Designing a minibinder for a bacterial FKBP-type isomerase

The target is a bacterial FKBP-type peptidyl-prolyl cis-trans isomerase.

Target sequence: MRVRHMSVLLLSCIALASCASHTSRTVSTPSGLSYRIVARGSGPSAKPGDYVTIDETTAFADGRVHFTTKGRQPIRFLLGGRQVIDGLDEGVTCMKVGERRTMVVPPHLSRRSSYPPDLDPRAVLFYDVSVVAIDRAPRS

Starting binder sequence: DAEDFVRELEDAGASPEDMVLIVRRAAKVFELDESELRALFRELEREFRRRGLGDFFRNNPPFFFPRR

Here is the predicted structure of the unmutated complex.
């Protein structure tokens, strides 16, 4: 599988802009996910099958907050286990503890079986995610 | 690419205004500079013209960006 050819969204929209000076890296993936690494982490990268604990703030295009863990508990989930939207499963993969990313998640990567009243199914979601912890699943 | 971006959002029922708001928010969260933001809007405008939506940008002069 060749995922290195990320020419889809980033080449046209963000790749032209990525020549900025002293910048953080902006990435666009074949799925249509775009993200920027805001802070680097350290240690092992999150992989499918790990339990990952994150802090997040999720907002709409107008800046209205849909959900945040600020002032609450971080969220723990099985990475790659479809416990979160596909965009978040993808976007947290390879993150390290202490890493922070901002992500732009198009509608096809945020599909759900049901939508809360304040979440338009056509919405693009803006995630700000930090990895707090990575726990390897027990081996058998 | 701008074509896939506009197509997906148009299929989802987003208005041209919604698409501009999304681009502005993305530029903010990615901390794009003025040159990068202009490049993004140029791409969006090109795709809008291709789809018959060119008058939107003419009728909504935020291309110069509201900076004072």
């Amino acid at each position: 599988m060749r995922v290195r050819h990320m020419s889809v969204l980033l080449l046209s929209c963000i790749a032209l802009a990525s020549c900025a000076s002293h910048t953080s890296r902006t990435v666009s993936t074949p799925s249509g996910l775009s993200y920027r690494i805001v802070a680097r982490g350290s240690g092992p990268s999150a992989k499918p099958g790990d339990y990952v604990t994150i802090d997040e703030t999720t907002a709409f295009a107008d800046g209205r907050v849909h959900f945040t863990t600020k002032g609450r508990q971080p969220i723990r989930f099985l990475l790659g286990g479809r416990q979160v939207i596909d965009g978040l499963d993808e976007g947290v993969t390879c993150m390290k503890v202490g890493e922070r990313r901002t992500m732009v998640v198009p509608p096809h990567l945020s599909r759900r079986s049901s939508y809360p009243p304040d979440l338009d199914p056509r919405a693009v979601l803006f995630y700000d995610v930090s990895v707090v912890a990575i726990d390897r699943a027990p081996r058998s | 690419d701008a074509e896939d971006f506009v197509r997906e959002l148009e299929d989802a029922g987003a208005s041209p205004e919604d698409m501009v708001l999304i681009v502005r928010r993305a530029a903010k969260v990615f901390e794009l500079d003025e040159s990068e933001l202009r490049a993004l809007f140029r791409e969006l405008e090109r795709e809008f013209r291709r789809r018959g939506l060119g008058d939107f940008f003419r009728n909504n002069p935020p291309f110069f960006f509201p900076r004072r």

All structures and binding effects described here come from computation, and none is a laboratory measurement.

The first candidate makes two replacements in the binder, D1Q and I22P. At the chain's tip, D1 rests against the target's V8, while I22, in the second helix, packs against the target's V124. Computed binding goes down sharply, and no reliable bound arrangement emerges. Proline is the likelier culprit because it disrupts helical hydrogen bonding, though neither change is tested alone.

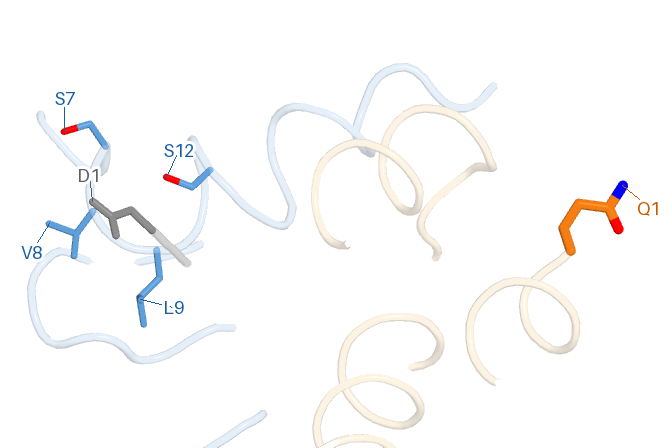
D1Q near target S7, V8 and L9, with the variant laid onto the earlier pose, the old side chain gray, the new one orange and target residues blue. Dashes in these pictures mark polar contacts in a single prediction; the description keeps to bonds found in a majority of the models.

Next comes E8M in the first helix, where the glutamate hydrogen bonds to the side chain and backbone of target H108. Computed binding stays about level, so the starting sequence remains the working design. Methionine lies against the target's P106 and H108, and nearby contacts reshuffle. Its nonpolar packing may roughly repay the lost hydrogen bonds.

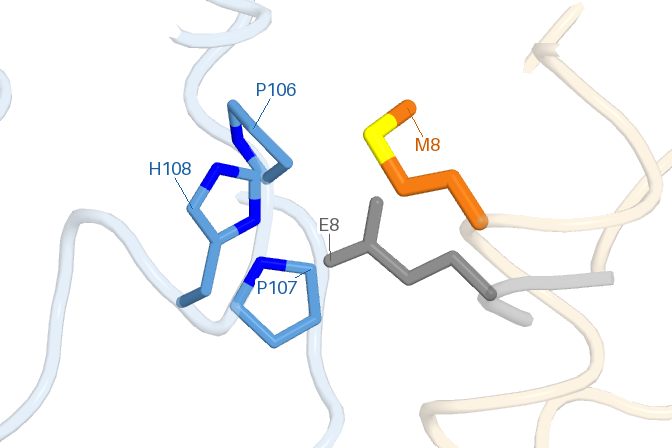
E8M beside target P106, P107 and H108.

D1I again replaces the aspartate that touches target V8. Predicted affinity hardly moves, and the replacement is not kept. The binder shifts, leaving isoleucine just grazing target S28. The original contact at this tip seems dispensable.

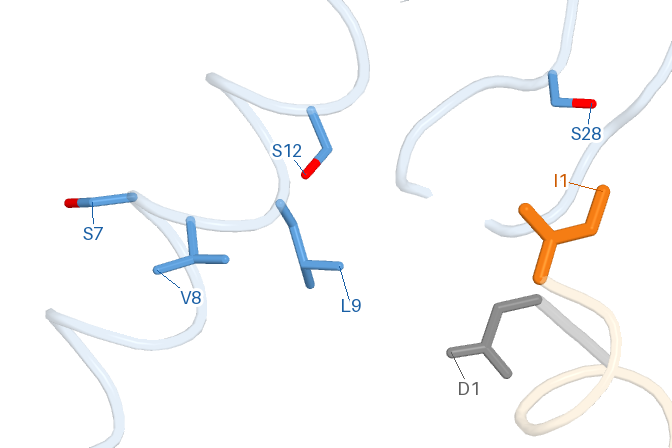
D1I with target V8, L9 and S28.

A14Q and F30L arrive together. The binder's loop residue A14 has no lasting contact, whereas F30, in the second helix, touches target I14, S34, Y35, R36 and V104 and makes a backbone hydrogen bond to R36. The pair is expected to enhance affinity, and this becomes the working design. Q14 hydrogen bonds to the backbone of target R122. L30 retains S34, Y35 and V104, and now packs against target T26 and bonds to it through the backbone. As the binder resettles, its I22 reaches target A61 and its A26 reaches V104. The added polar anchor, the smaller hydrophobic side chain, or both could be responsible.

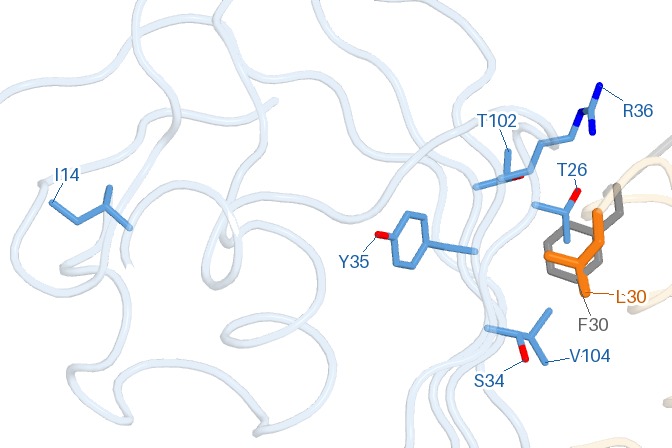
F30L among target T26, S34, Y35, R36 and V104.

The following candidate combines L9F and R25S. The binder's L9 only brushes target V124, while its R25, in the second helix, lies against A61 and F126. Computed binding falls steeply, with no dependable pose. Serine probably cannot cover the surface that arginine's long chain does, but the bulkier phenylalanine might also interfere.

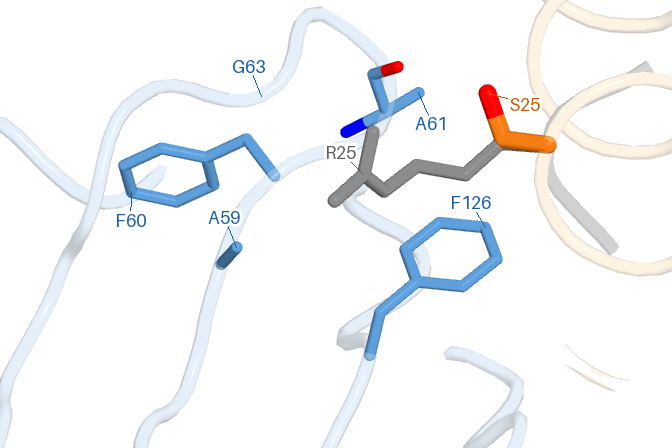
R25S near target F60, A61 and F126, with the variant laid onto the earlier pose.

L21E changes a second-helix leucine that sits against the target's A61 and D62. This replacement is expected to reduce affinity. Glutamate makes only faint contact with either residue, and the binder's I22 loses A61. A negative charge is plausibly unwelcome beside an aspartate, and it gives up leucine's nonpolar surface.

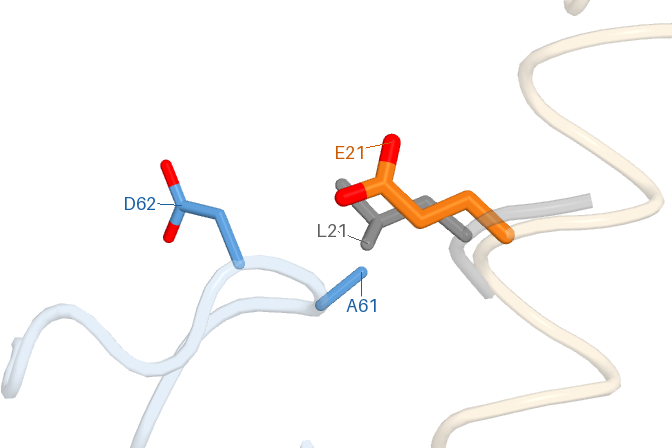
L21E next to target A61 and D62.

L21A with I22V shortens that leucine and its neighbor, which touches target A61 and V124. Computed binding goes down. A21 scarcely reaches A61, V22 holds only V124, and the backbone hydrogen bond from binder G13 to target R122 disappears. The two shorter side chains likely leave this patch underfilled.

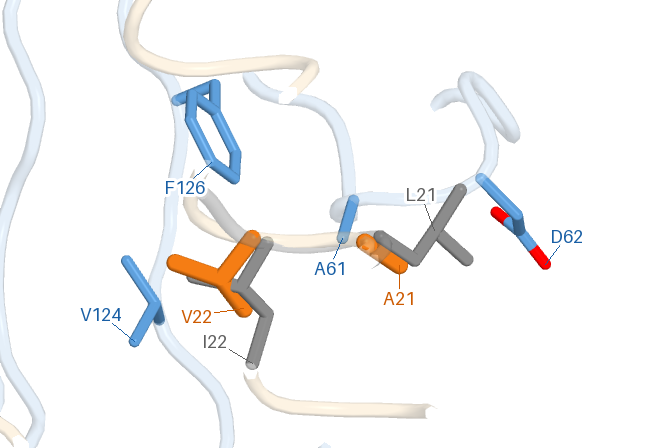
L21A and I22V facing target A61, D62 and V124.

I22V appears again, now with V29N. Besides I22's contacts with target A61 and V124, this involves V29, which packs against target F126 and makes a backbone hydrogen bond to T102. A large loss of affinity is predicted. V22 keeps both partners and N29 keeps the backbone bond, but the F126 contact is gone. That points toward a need for nonpolar packing at position 29, without clearing the other replacement.

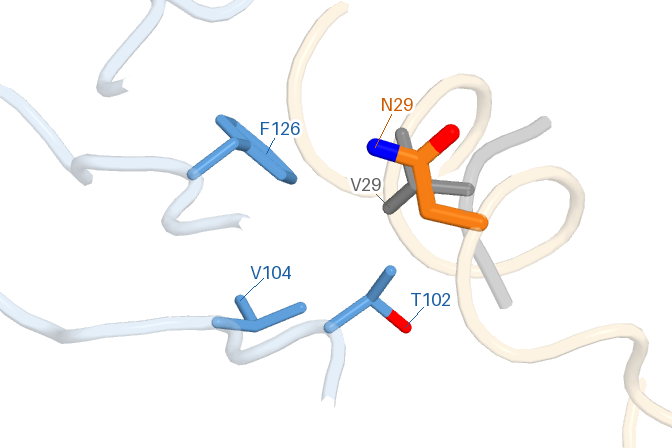
V29N with target T102, V104 and F126.

E8M is now tried on the working design containing Q14 and L30, where E8 touches target P107 and hydrogen bonds to H108. Computed binding goes up substantially, and the working design takes on M8. Methionine packs against target P106, while binder A12 loses its contact with R122. A flexible nonpolar chain suits a proline ring, but the contacts alone do not explain why the same replacement was neutral earlier. The shifted pose that came with Q14 and L30 may position it better.

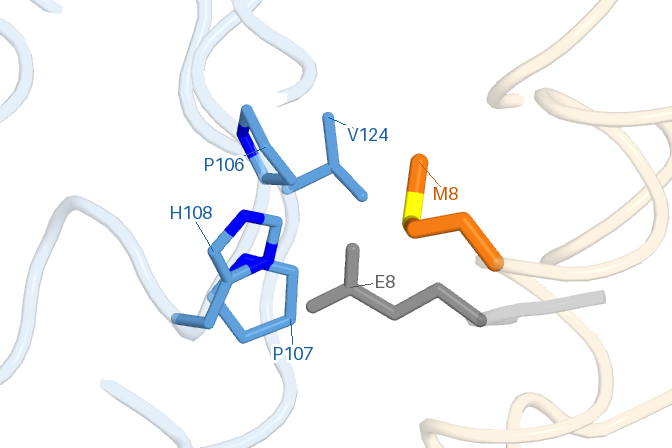
E8M with target P106, P107, H108 and V124.

E31S alters the loop just after the second helix, where the binder's glutamate forms a salt bridge with target R36. Predicted affinity drops heavily. Serine still touches R36 but offers no opposite charge. With nothing else replaced, this is good evidence that the salt bridge matters in the model.

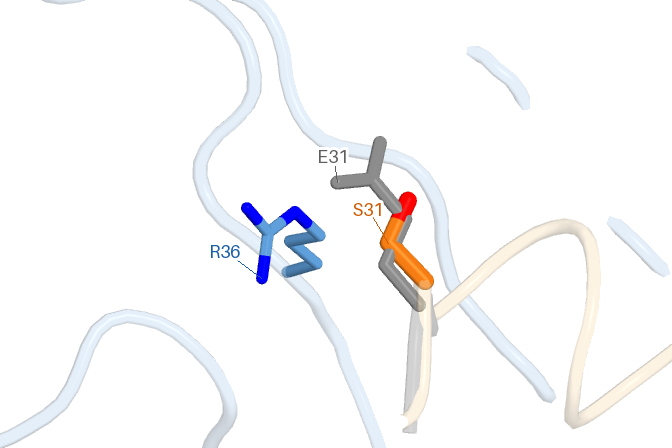
E31S beside target R36.

Another candidate pairs D4H with I22L. D4, in the binder's first helix, has no stable partner, and I22 contacts target A61 and V124. The combination is expected to reduce affinity greatly. H4 finds no partner either, and L22 adds target F126 to its contacts, but the bond between binder G13 and target R122 is lost. Leucine's different branching may nudge the binder out of place, although an indirect effect of histidine is possible.

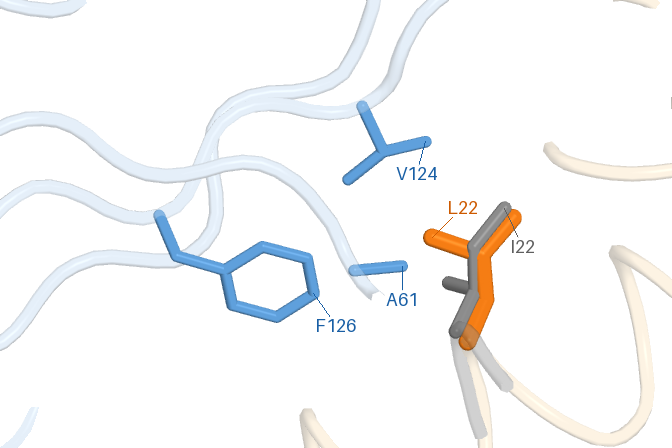
I22L against target A61, V124 and F126.

R7A removes a first-helix arginine that makes no consistent contact with the target. Computed binding is essentially unchanged, and the working design keeps R7. Alanine also stays clear of the target, suggesting that this side chain contributes little.

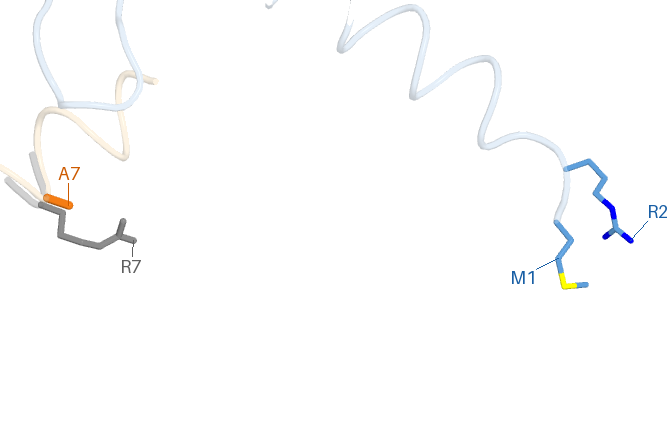
R7A with target M1 and R2.

R7H changes the same arginine, together with L30K at the leucine nestled among target T26, S34, Y35 and V104. Down goes computed binding, by a wide margin, and the complex has no trustworthy arrangement. Since position 7 tolerated alanine, the stronger suspect is lysine's charge in a spot that a hydrophobic side chain had filled.

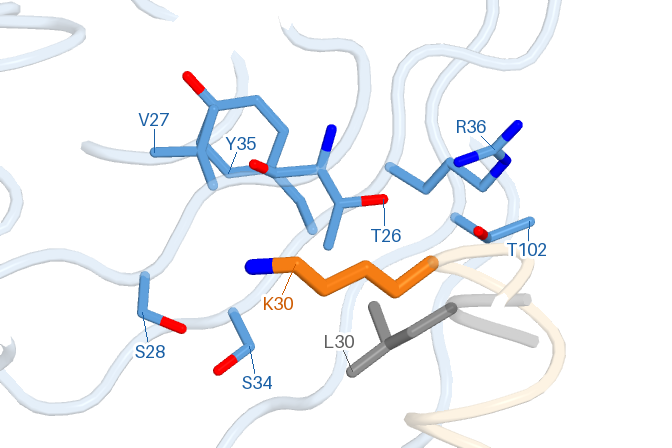
L30K near target T26, S34, Y35 and R36, with the variant laid onto the earlier pose.

A26S and E31D are both modest chemical changes, one at the binder alanine touching target V104 and the other at the glutamate paired with R36. Together they are expected to reduce affinity. S26 only skims V104 and F126, and D31 touches R36 without forming the salt bridge. Aspartate is probably too short despite its matching charge, and serine's hydroxyl may suit the nonpolar surface poorly.

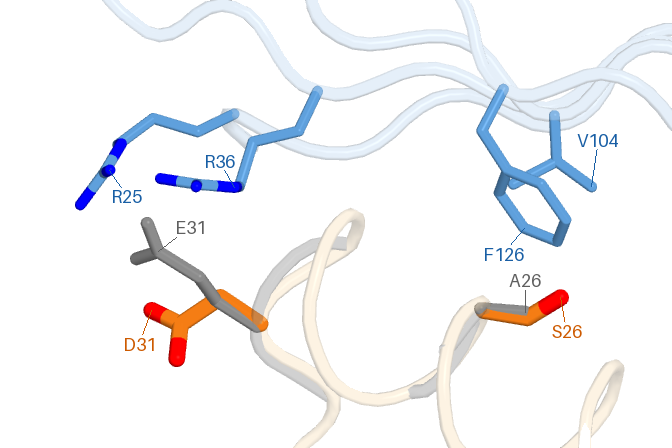
A26S and E31D with target R36, V104 and F126.

In D1Y with L9K, both original binder residues make only glancing contacts, D1 with target R2 and L9 with V124. Computed binding declines markedly. The pose moves, Y1 brushes target S34, K9 has no steady partner, and binder G13 loses its bond to R122. Lysine might disturb how the first helix packs within the binder, but the contacts do not establish a cause.

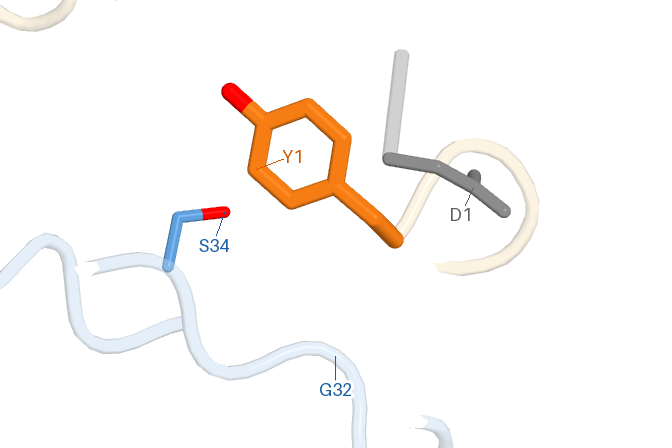
D1Y near target G32 and S34, with the old binder laid onto the new pose.

R25F replaces the binder arginine that lies against target A61 and F126 and, in the working design, hydrogen bonds to A61's backbone. The prediction is for much weaker binding, with no well-defined pose. An aromatic ring might seem a natural partner for F126, but it cannot donate that hydrogen bond. Both this result and the serine candidate fit a need for a long, flexible chain with a polar tip.

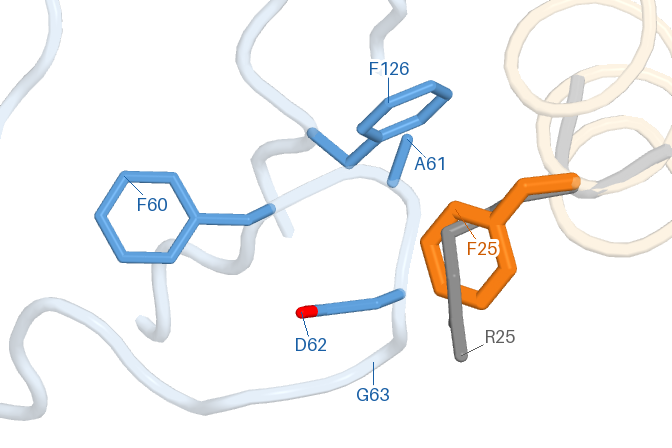
R25F beside target F60, A61, D62 and F126.

V29Q comes with L30F, which restores the starting phenylalanine. V29 contacts target F126 and T102, and L30 sits among T26, S34, Y35 and V104. Computed binding goes down a long way. Q29 hydrogen bonds to the backbone of target M103 but abandons F126, while F30 bonds to R36 instead of T26. The binder shifts, and its F5 and A26 both leave V104. As with asparagine, a polar residue at 29 accompanies lost F126 packing, though the larger ring at 30 may share responsibility.

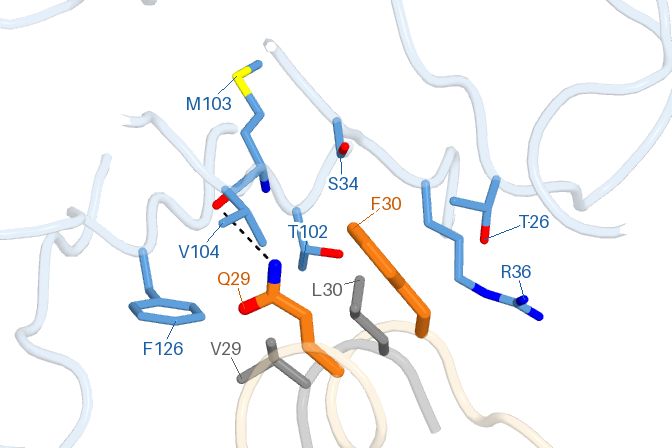
V29Q and L30F with target T26, R36, T102, M103 and F126.

The best design overall carries E8M, A14Q and F30L. It is predicted to bind far better than the starting sequence, with a confidently modelled interface.

Final binder sequence: DAEDFVRMLEDAGQSPEDMVLIVRRAAKVLELDESELRALFRELEREFRRRGLGDFFRNNPPFFFPRR

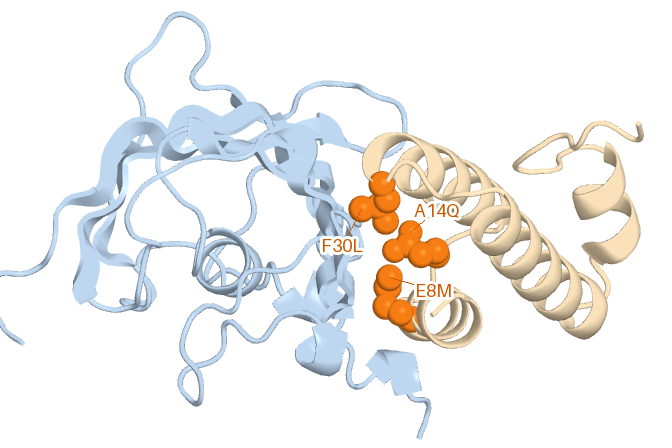
The final complex, with the target pale blue, the binder pale orange and side chains that differ from the start as orange spheres.

For this target, the predictions favor a binder whose second helix lays compact nonpolar side chains across the target's strands and adjoining loops: I22 on A61 and V124, A26 on V104, V29 on F126, and L30 among T26, S34, Y35 and V104. From the first helix, F5 adds packing on V104, and M8 suits P106 when Q14 and L30 are present.

Polar anchors surround that packing. The predictions favor a long, hydrogen-bonding arginine at binder position 25 for target A61, and a glutamate at 31 with enough reach to pair with R36. Binder G13 and Q14 hold target R122, while the backbone at 29 and 30 bonds to T102 and T26.

The clearest things to avoid are a negative charge at 21, an aromatic ring at 25 and loss of the salt bridge at 31. Paired replacements also caution against proline or reshaped side chains at 22, polar residues at 26 and 29, lysine at 30, and bulk or charge at 9. Extra contacts alone do not ensure better predicted binding, especially when they come at the cost of existing ones.